Mutating a nanobody at its interface with a kinase

The starting design is a 118-residue nanobody that sits across helices and loops of its target, a kinase. All structures here, and all gains, losses and ties, are computational estimates rather than measurements.

Target sequence: MIHLVSGPIGAGKTTYAKDLSIKESSILFSEDDWLSKLFVPDAPEGLLNQPMQIVGEWATEKYQRCRGQIWLVCQQLLDNGISIVLDGAAANETQRDAIRKKASDNNVNFQLHYITAPEDIRRKRVFDRNIVQGETYSLEVTLAMYEHTESYYEPPVGKELSEAIVIET

Starting binder: QVQLVESGGGLVQPGGSLRLSCAASGFTLDDYVMTWVRQAPGKGPEWIAVIYGDIARPRTDSTKGRFTISRDNAKNTLYLQMTSLKPEDTALYYCAKIDSFLTFRYYRGPGTQVTVSS

Here is the predicted structure of the unmutated complex.
Amino acid sequence: MIHLVSGPIGAGKTTYAKDLSIKESSILFSEDDWLSKLFVPDAPEGLLNQPMQIVGEWATEKYQRCRGQIWLVCQQLLDNGISIVLDGAAANETQRDAIRKKASDNNVNFQLHYITAPEDIRRKRVFDRNIVQGETYSLEVTLAMYEHTESYYEPPVGKELSEAIVIET
Amino acid sequence: QVQLVESGGGLVQPGGSLRLSCAASGFTLDDYVMTWVRQAPGKGPEWIAVIYGDIARPRTDSTKGRFTISRDNAKNTLYLQMTSLKPEDTALYYCAKIDSFLTFRYYRGPGTQVTVSS
């Protein structure tokens, strides 16, 4: 079985995906976790201190490599009857449909898990997390990052939504 | 619960050395990407160094060859060894645990102040 976890920034997607993988005895893959561990420590000198657009362009190329490799491992797991949880590649319907096709091609069940909360609550969670921890980022940088990431996410609607497990946090 | 507590900062003369420590609890340091970041007054945060697994790399030219990140997994403690300190190194230094690089989920401590002055 393929479980696909989707949701906008601040909805609690990562925590849900981890709990789901334990509950369903499934292997979790997080594309952000792979990028963070495989590429961030060895990013080109000075890159991580560049403007967000430059960092984002670098990260996008590495993220696509992570996605490709993750899927090669997932294919072997599915071939052995092992279920997977995917946290990533789920921001829009085209991405979610690509995973639906992979489930169909492998004769396995697909379940979308849509993790959501009202935008004002998610915004507060993102900014309050930084304040409570004593972390300080430039507010303008933090707002730009939040707004860019928020604008990128396209929630499921219609039939896609009716077939999803919806978790409101 | 995740906690990070930095220590080892203080007032030091130019050319001096300090070793910063970051004591971690509620998680295993070795399982996560860890970083040192500094923030000088009126400036944005600057990534200094990153460590994960066998990779420990400086992330900025301004500290090249002077600062070294390391960890002691038995003590669950991250370190920043600083040498040849300069007035421009004056900043709040904090360690951070990277949970999500792309969605900016970082856990950090309150930081330790380093002041380089005559």
């Amino acid at each position: 079985m393929i479980h696909l976890v989707s949701g906008p920034i601040g909805a609690g997607k990562t925590t849900y995906a981890k709990d789901l993988s334990i509950k369903e005895s499934s292997i979790l893959f997080s594309e952000d976790d792979w990028l963070s561990k495989l590429f961030v420590p060895d990013a080109p000198e000075g890159l991580l201190n560049q403007p967000m657009q430059i960092v984002g362009e670098w990260a996008t190329e590495k993220y696509q490599r992570c996605r490709g490799q993750i899927w090669l491992v997932c294919q072997q797991l599915l071939d052995n009857g092992i279920s997977i949880v995917l946290d990533g590649a789920a921001a829009n319907e085209t991405q979610r449909d690509a995973i639906r096709k992979k489930a169909s091609d492998n004769n396995v069940n697909f379940q979308l898990h849509y993790i959501t909360a009202p935008e004002d609550i998610r915004r507060k969670r993102v900014f309050d997390r930084n304040i409570v921890q004593g972390e300080t980022y430039s507010l303008e940088v933090t707002l730009a990052m939040y707004e860019h990431t928020e604008s990128y996410y396209e929630p499921p609607v219609g039939k896609e939504l009716s077939e999803a497990i919806v978790i409101e946090t | 619960q995740v906690q990070l507590v930095e220590s080892g900062g203080g007032l030091v003369q130019p050319g001096g050395s300090l070793r910063l420590s970051c004591a971690a609890s509620g998680f295993t340091l070795d399982d996560y990407v860890m970083t040192w970041v500094r923030q000088a007054p009126g400036k944005g945060p600057e990534w200094i160094a990153v460590i994960y697994g066998d990779i420990a790399r400086p992330r900025t030219d301004s500290t090249k060859g002077r600062f070294t990140i390391s960890r002691d997994n038995a003590k669950n403690t991250l370190y920043l060894q600083m040498t040849s300190l300069k007035p421009e190194d004056t900043a709040l230094y904090y360690c951070a645990k990277i949970d999500s690089f792309l969605t900016f989920r970082y856990y950090r401590g309150p930081g330790t102040q380093v002041t380089v002055s005559s």

Numbering runs sequentially along each chain, without an antibody scheme, and every mutation is in the binder. Binder V33 in CDR1 and V50, Y52 and I55 in CDR2 gather around target P41. In CDR3, F101 lies against target L35, V40, L48, V55 and W58, while binder S100 and the backbone just after it hydrogen-bond to target D32.

1. How do V to W at position 50 and Y to H at position 107 rate as a change to binding? Prediction: Very harmful, most likely. Binder V50 touches target P41, and tryptophan adds target V40. In CDR3, Y107 has no stable partner, and histidine only grazes target Q133. The binder shifts, its Y52 leaving target P41 and its W47 losing a backbone hydrogen bond to target N49. The large ring may crowd the site, though neither mutation is tested alone.

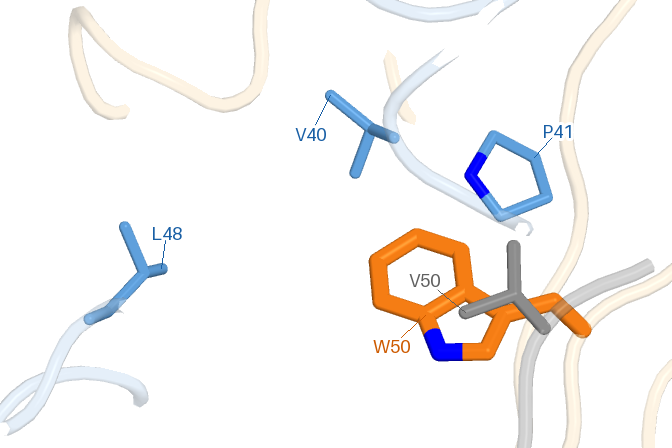
V to W at position 50, with the old side chain gray, the new one orange and target V40, P41 and L48 blue. The close-ups each come from a single predicted structure, whose polar contacts are dashed; only those that persist from model to model count as bonds in the text.

2. Imagine a candidate that differs from the running best only by R to V at position 59 and Y to T at position 107. How does its affinity compare? Prediction: Higher, and it becomes the running best. In CDR2, valine keeps arginine's backbone hydrogen bond with target G46 and its contact with target L48. The bond to the backbone of target A43 passes to binder R57, which also bonds to that of target P41. Removing one arginine may free its neighbor to settle against this loop. Position 107 still has no lasting contact, but an indirect contribution is possible.

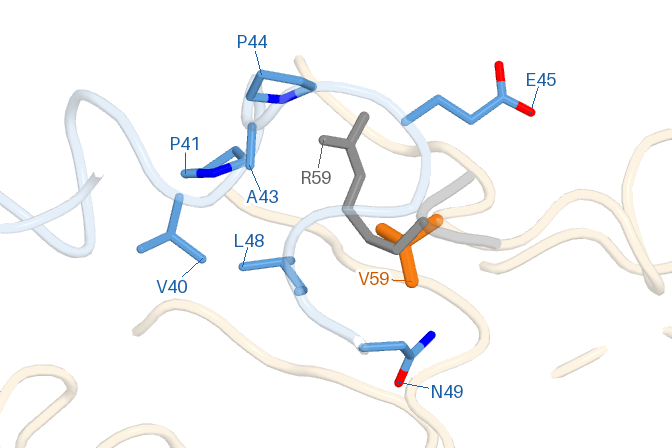
R to V at position 59, beside target P41, A43, E45 and L48.

3. Does a candidate with V to N at position 33 and T to M at position 103 gain or lose affinity? Prediction: It loses a great deal. Binder V33 rests against target K37 and P41, and asparagine trades both for a hydrogen bond to the backbone of target S36. In CDR3, methionine reaches target I9 and T149, where the running best's threonine has no consistent contact. Lost nonpolar packing at position 33 is a plausible cause, although the two effects cannot be separated.

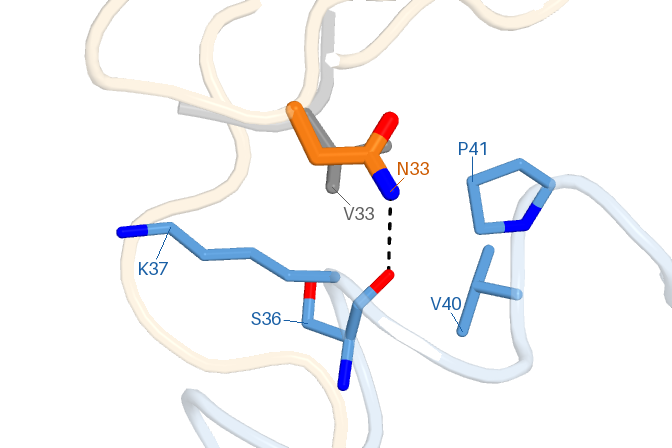
V to N at position 33, with target S36, K37, V40 and P41.

4. Which direction does binding move with S to N at position 100 and R to E at position 105? Prediction: It stays about flat. In CDR3, R105 sits close to the likewise positive target R129. Glutamate makes that a salt bridge and also touches target I9. Asparagine meets target D32 but lacks serine's hydrogen bond. A gain and a loss may cancel, or both may be small. Neither mutation is kept.

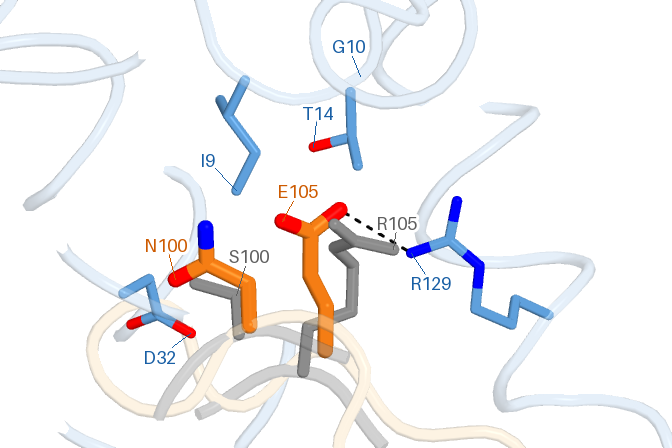
S to N at position 100 and R to E at position 105, near target I9, D32 and R129.

5. Would F to N at position 101 and T to L at position 103 tighten or loosen the grip? Prediction: Loosen it greatly. The candidate cannot be placed reliably, so its contacts are unknown. Binder F101 normally covers a hydrophobic patch that includes target L35, L48 and W58, while binder T103 has no firm partner. Swapping the ring for a small polar amide seems the likelier cause.

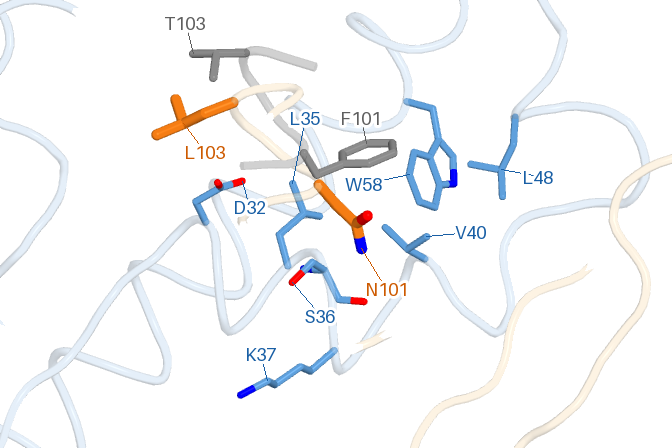
F to N at position 101 and T to L at position 103, laid onto the earlier design's pose beside target L35, V40, L48 and W58.

6. How do V to M at position 50 and F to L at position 104 rate for binding? Prediction: Strongly harmful, most likely. Methionine extends from target P41 to target V40 and L48, but binder I55 loses target P41 and binder F101 loses target W58. In CDR3, F104 spans target M52 and M145, whereas leucine holds only the latter. Crowding at one site, thinner packing at the other, or both could be responsible.

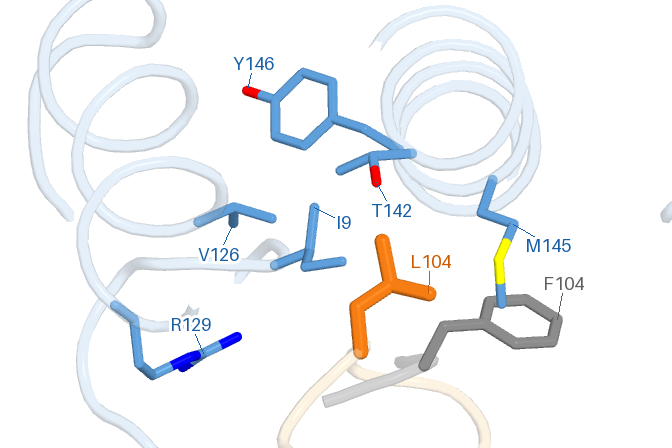
F to L at position 104, with the old binder laid onto the new pose near target I9, V126 and M145.

7. Suppose the only difference from the running best is S to A at position 100. How does affinity compare? Prediction: Roughly unchanged. Alanine has no hydroxyl to bond with target D32 and merely brushes it, and binder F101 loses touch with target W58. Serine's hydrogen bond therefore appears dispensable, though the running best retains it.

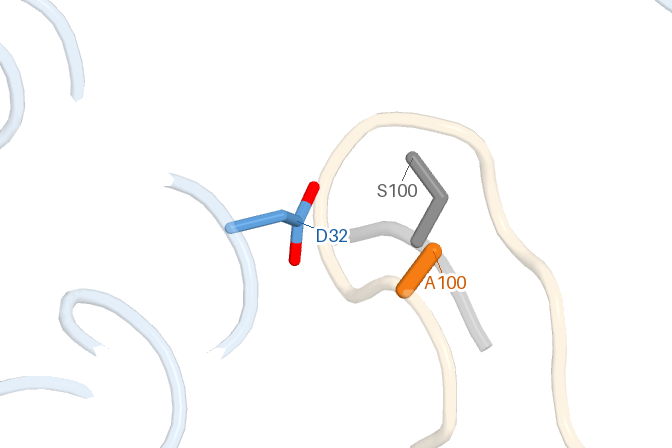
S to A at position 100, next to target D32.

8. Does T to I at position 103 gain or lose affinity? Prediction: Neither; affinity is conserved. Isoleucine meets target I9 and M145, where threonine holds nothing consistently. These nonpolar partners suit it chemically, and the contacts do not explain why it brings no benefit. Threonine stays.

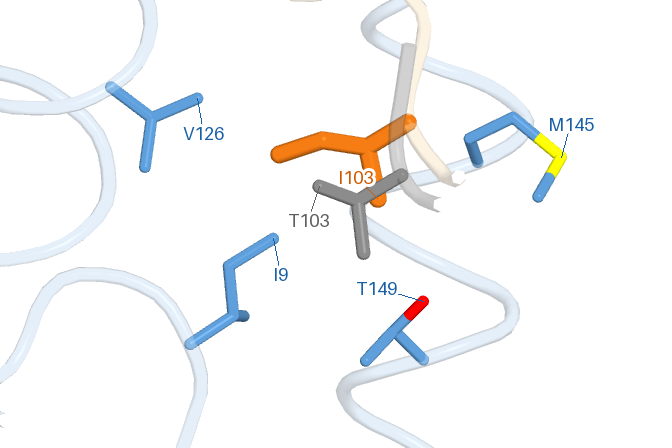
T to I at position 103, among target I9, V126, M145 and T149.

9. Which way does binding move with I to V at position 55? Prediction: Nowhere much. Both branched side chains touch target P41, so isoleucine's extra carbon seems to add little there. The running best is unchanged.

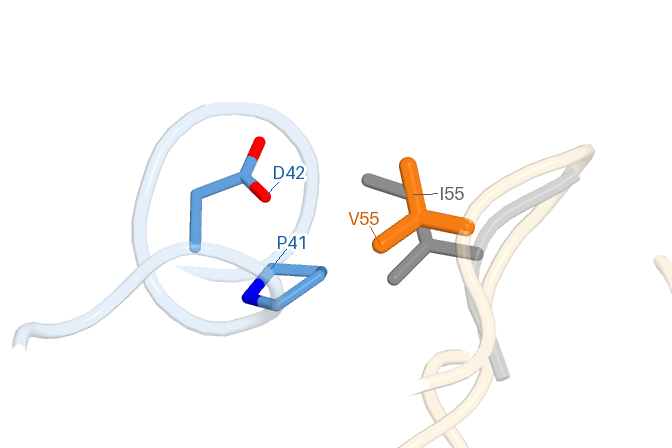
I to V at position 55, beside target P41 and D42.

10. Would Y to W at position 52 and I to L at position 98 tighten or loosen the hold? Prediction: Loosen it sharply. Binder Y52 lies against target K37 and P41, while I98 in CDR3 only skims target S36 and V40. No dependable arrangement emerges for the candidate. Tryptophan may be too broad for tyrosine's place, but there are no new contacts to confirm this or to clear leucine.

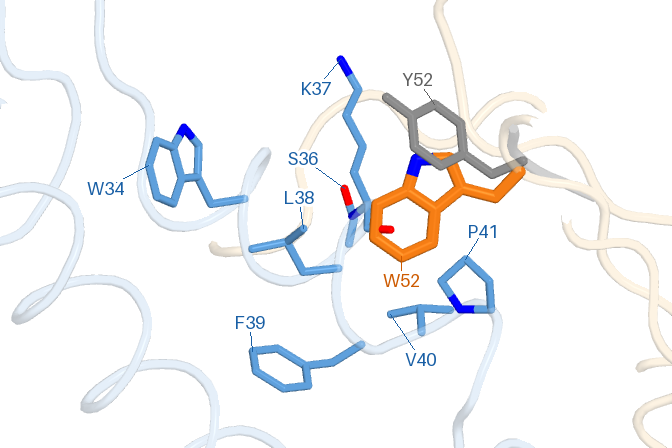
Y to W at position 52, laid onto the earlier design's pose near target S36, K37, V40 and P41.

11. How does F to I at position 104 rate as a change to binding? Prediction: Neutral, most likely. Isoleucine preserves both of phenylalanine's contacts, with target M52 and M145. These flexible, nonpolar methionines apparently do not require an aromatic partner. The mutation is not carried forward.

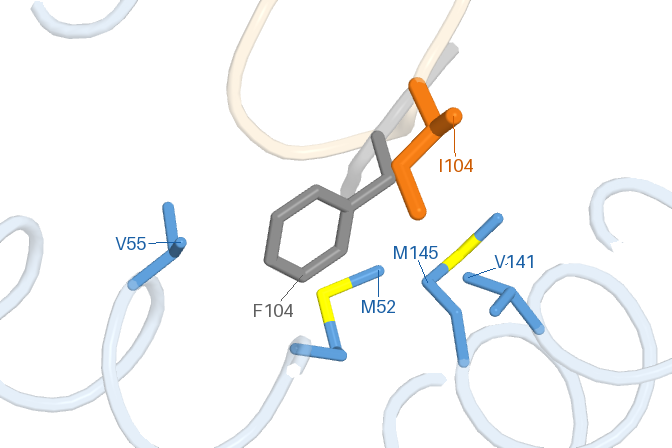
F to I at position 104, with target M52, V55, V141 and M145.

12. Picture the running best with just V to A at position 59. How does its affinity compare? Prediction: Comparable. Alanine gives up valine's contact with target L48 but keeps the hydrogen bond with target G46, which needs only backbone atoms. Framework residues W47 and K64 pick up contacts with target N49 and E45, respectively, perhaps compensating. Valine remains.

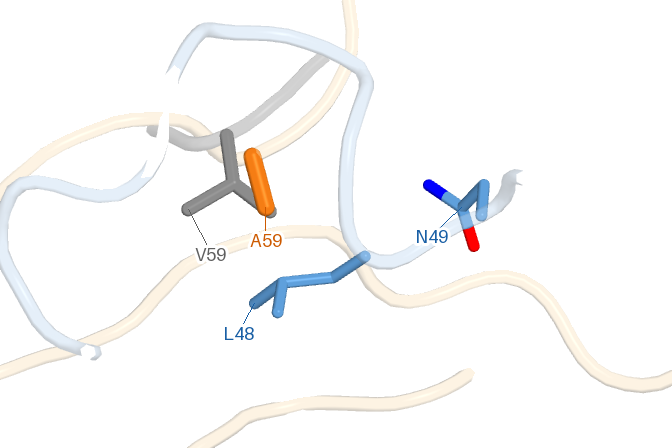
V to A at position 59, near target L48 and N49.

13. Is affinity gained or lost with V to N at position 50 and L to N at position 102? Prediction: Neither, and the running best stands. Binder N50 keeps the contact with target P41 and adds a hydrogen bond to the backbone of target V40. Binder N102 holds target D32 as leucine does but loses target Y63. Elsewhere, binder R57 loses its bonds to the target backbone, while binder Y106 gains one with target L139. Position 50 seems able to accept a compact polar group that finds a partner.

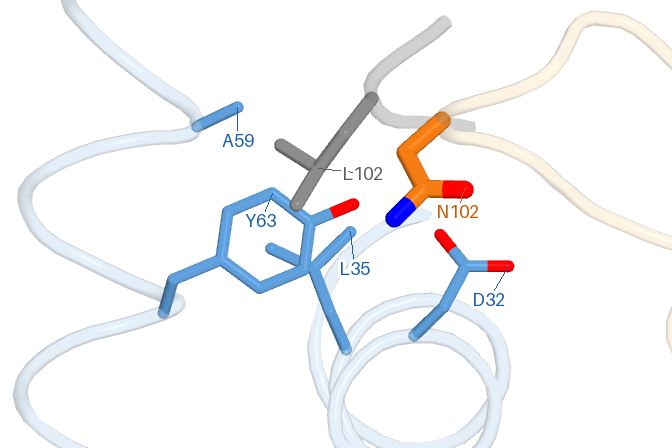
L to N at position 102, with target D32, L35, A59 and Y63.

14. Where does binding go with S to R at position 100 and F to Q at position 104? Prediction: Steeply downward. The model finds no trustworthy placement. Arginine might seem a match for target D32, but it may be too long for a site that tolerates serine, alanine and asparagine. Glutamine also offers target M52 and M145 a polar group in place of a ring. Either could explain the loss.

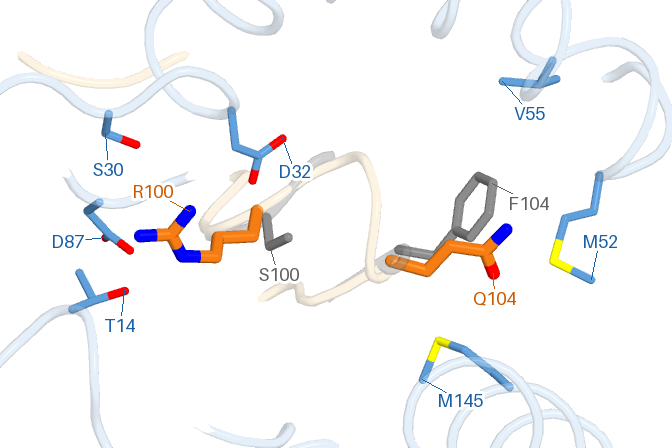
S to R at position 100 and F to Q at position 104, laid onto the earlier design's pose near target D32, M52 and M145.

15. Would V to I at position 33 and V to Y at position 50 tighten or loosen the grip? Prediction: Loosen it severely. Both valines touch target P41, and with both enlarged the binder has no convincing position. Tyrosine joins tryptophan and methionine as a larger residue at position 50 in a much poorer candidate. That suggests limited room, although each comes with a second mutation.

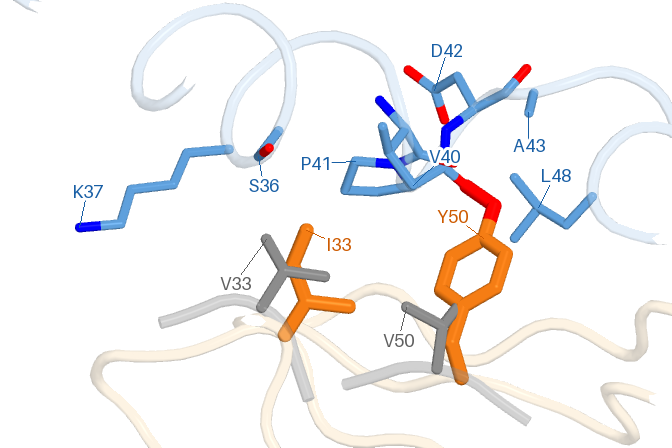
V to I at position 33 and V to Y at position 50, around target K37, V40, P41 and L48.

16. How does R to L at position 105 rate for binding? Prediction: Beneficial, most likely, and this becomes the running best. Leucine removes the positive charge beside target R129 and settles against target I9, while binder T103 gains target T149. Glutamate makes similar contacts in candidate 4 without a net gain, so charge relief may be only part of the reason. Leucine may suit target I9 better, or that candidate's second mutation may mask a benefit.

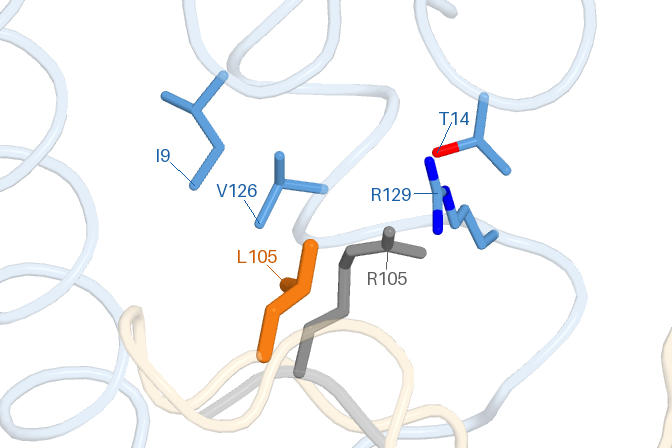
R to L at position 105, among target I9, T14, V126 and R129.

17. Imagine the running best altered only by I to Y at position 98. How does its affinity compare? Prediction: Lower. Isoleucine lightly brushes target S36 and V40, and tyrosine presses more fully on the latter. However, binder V33, W47 and F101 lose target P41, L48 and A59, respectively. The larger ring seems to make its contact at the expense of established ones.

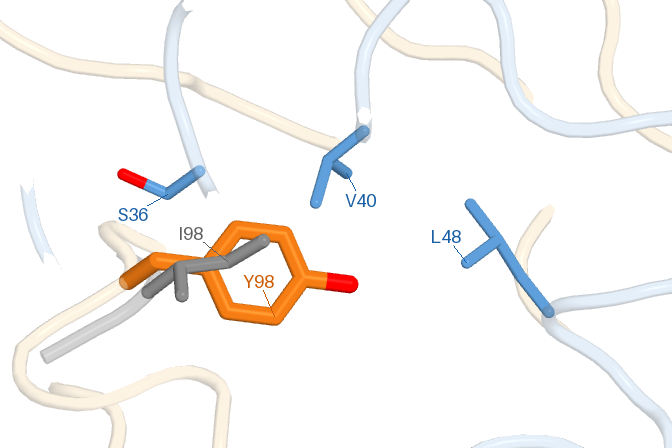
I to Y at position 98, beside target S36, V40 and L48.

18. Does a candidate with L to F at position 102 and L to P at position 105 gain or lose affinity? Prediction: It loses affinity. Phenylalanine adds target M52, V55 and G56 but leaves target D32. Proline gives up target I9 and only grazes target R125 and V126. The binder moves, and its F101 parts from target W58 and A59. Either the added bulk or proline's constrained backbone could be reshaping CDR3.

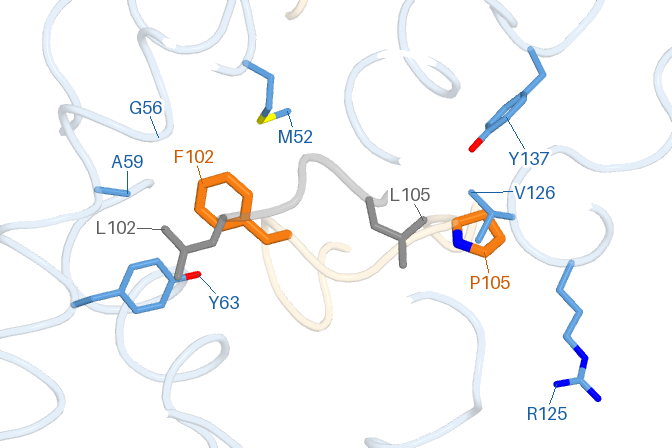
L to F at position 102 and L to P at position 105, with target M52, A59, Y63, R125 and V126.

The best design overall is candidate 16, which carries R to V at position 59, R to L at position 105 and Y to T at position 107. It is predicted to bind far better than the start, with moderate confidence in the modelled interface.

Final binder: QVQLVESGGGLVQPGGSLRLSCAASGFTLDDYVMTWVRQAPGKGPEWIAVIYGDIARPVTDSTKGRFTISRDNAKNTLYLQMTSLKPEDTALYYCAKIDSFLTFLYTRGPGTQVTVSS

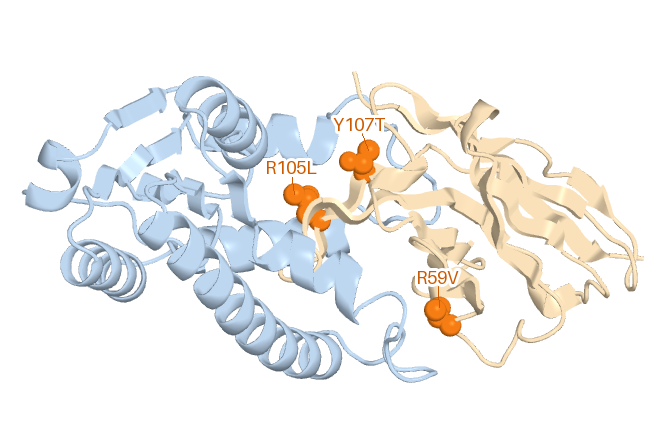
The whole final complex, with the target pale blue, the binder pale orange and side chains that differ from the start as orange spheres.

What does this target want from a binder? The predictions favor a close fit around target P41, with compact residues at binder positions 33 and 50, tyrosine at 52, and isoleucine or valine at 55. They favor keeping binder F101 on the hydrophobic patch around target V40, L48 and W58, with its backbone bonded to target D32. A small residue at binder position 59 is enough to pair with the backbone of target G46, and phenylalanine or isoleucine at 104 suits the target's methionines. The one gain traced to a single mutation is leucine at 105, facing target I9.

The predictions argue against a positive charge beside target R129 and a bulky ring at binder position 98. Less certainly, because those mutations come in pairs, they disfavor large residues at 50 and 100, polar replacements at 33, 101 and 104, and proline at 105. Above all, they disfavor new contacts that displace the existing packing.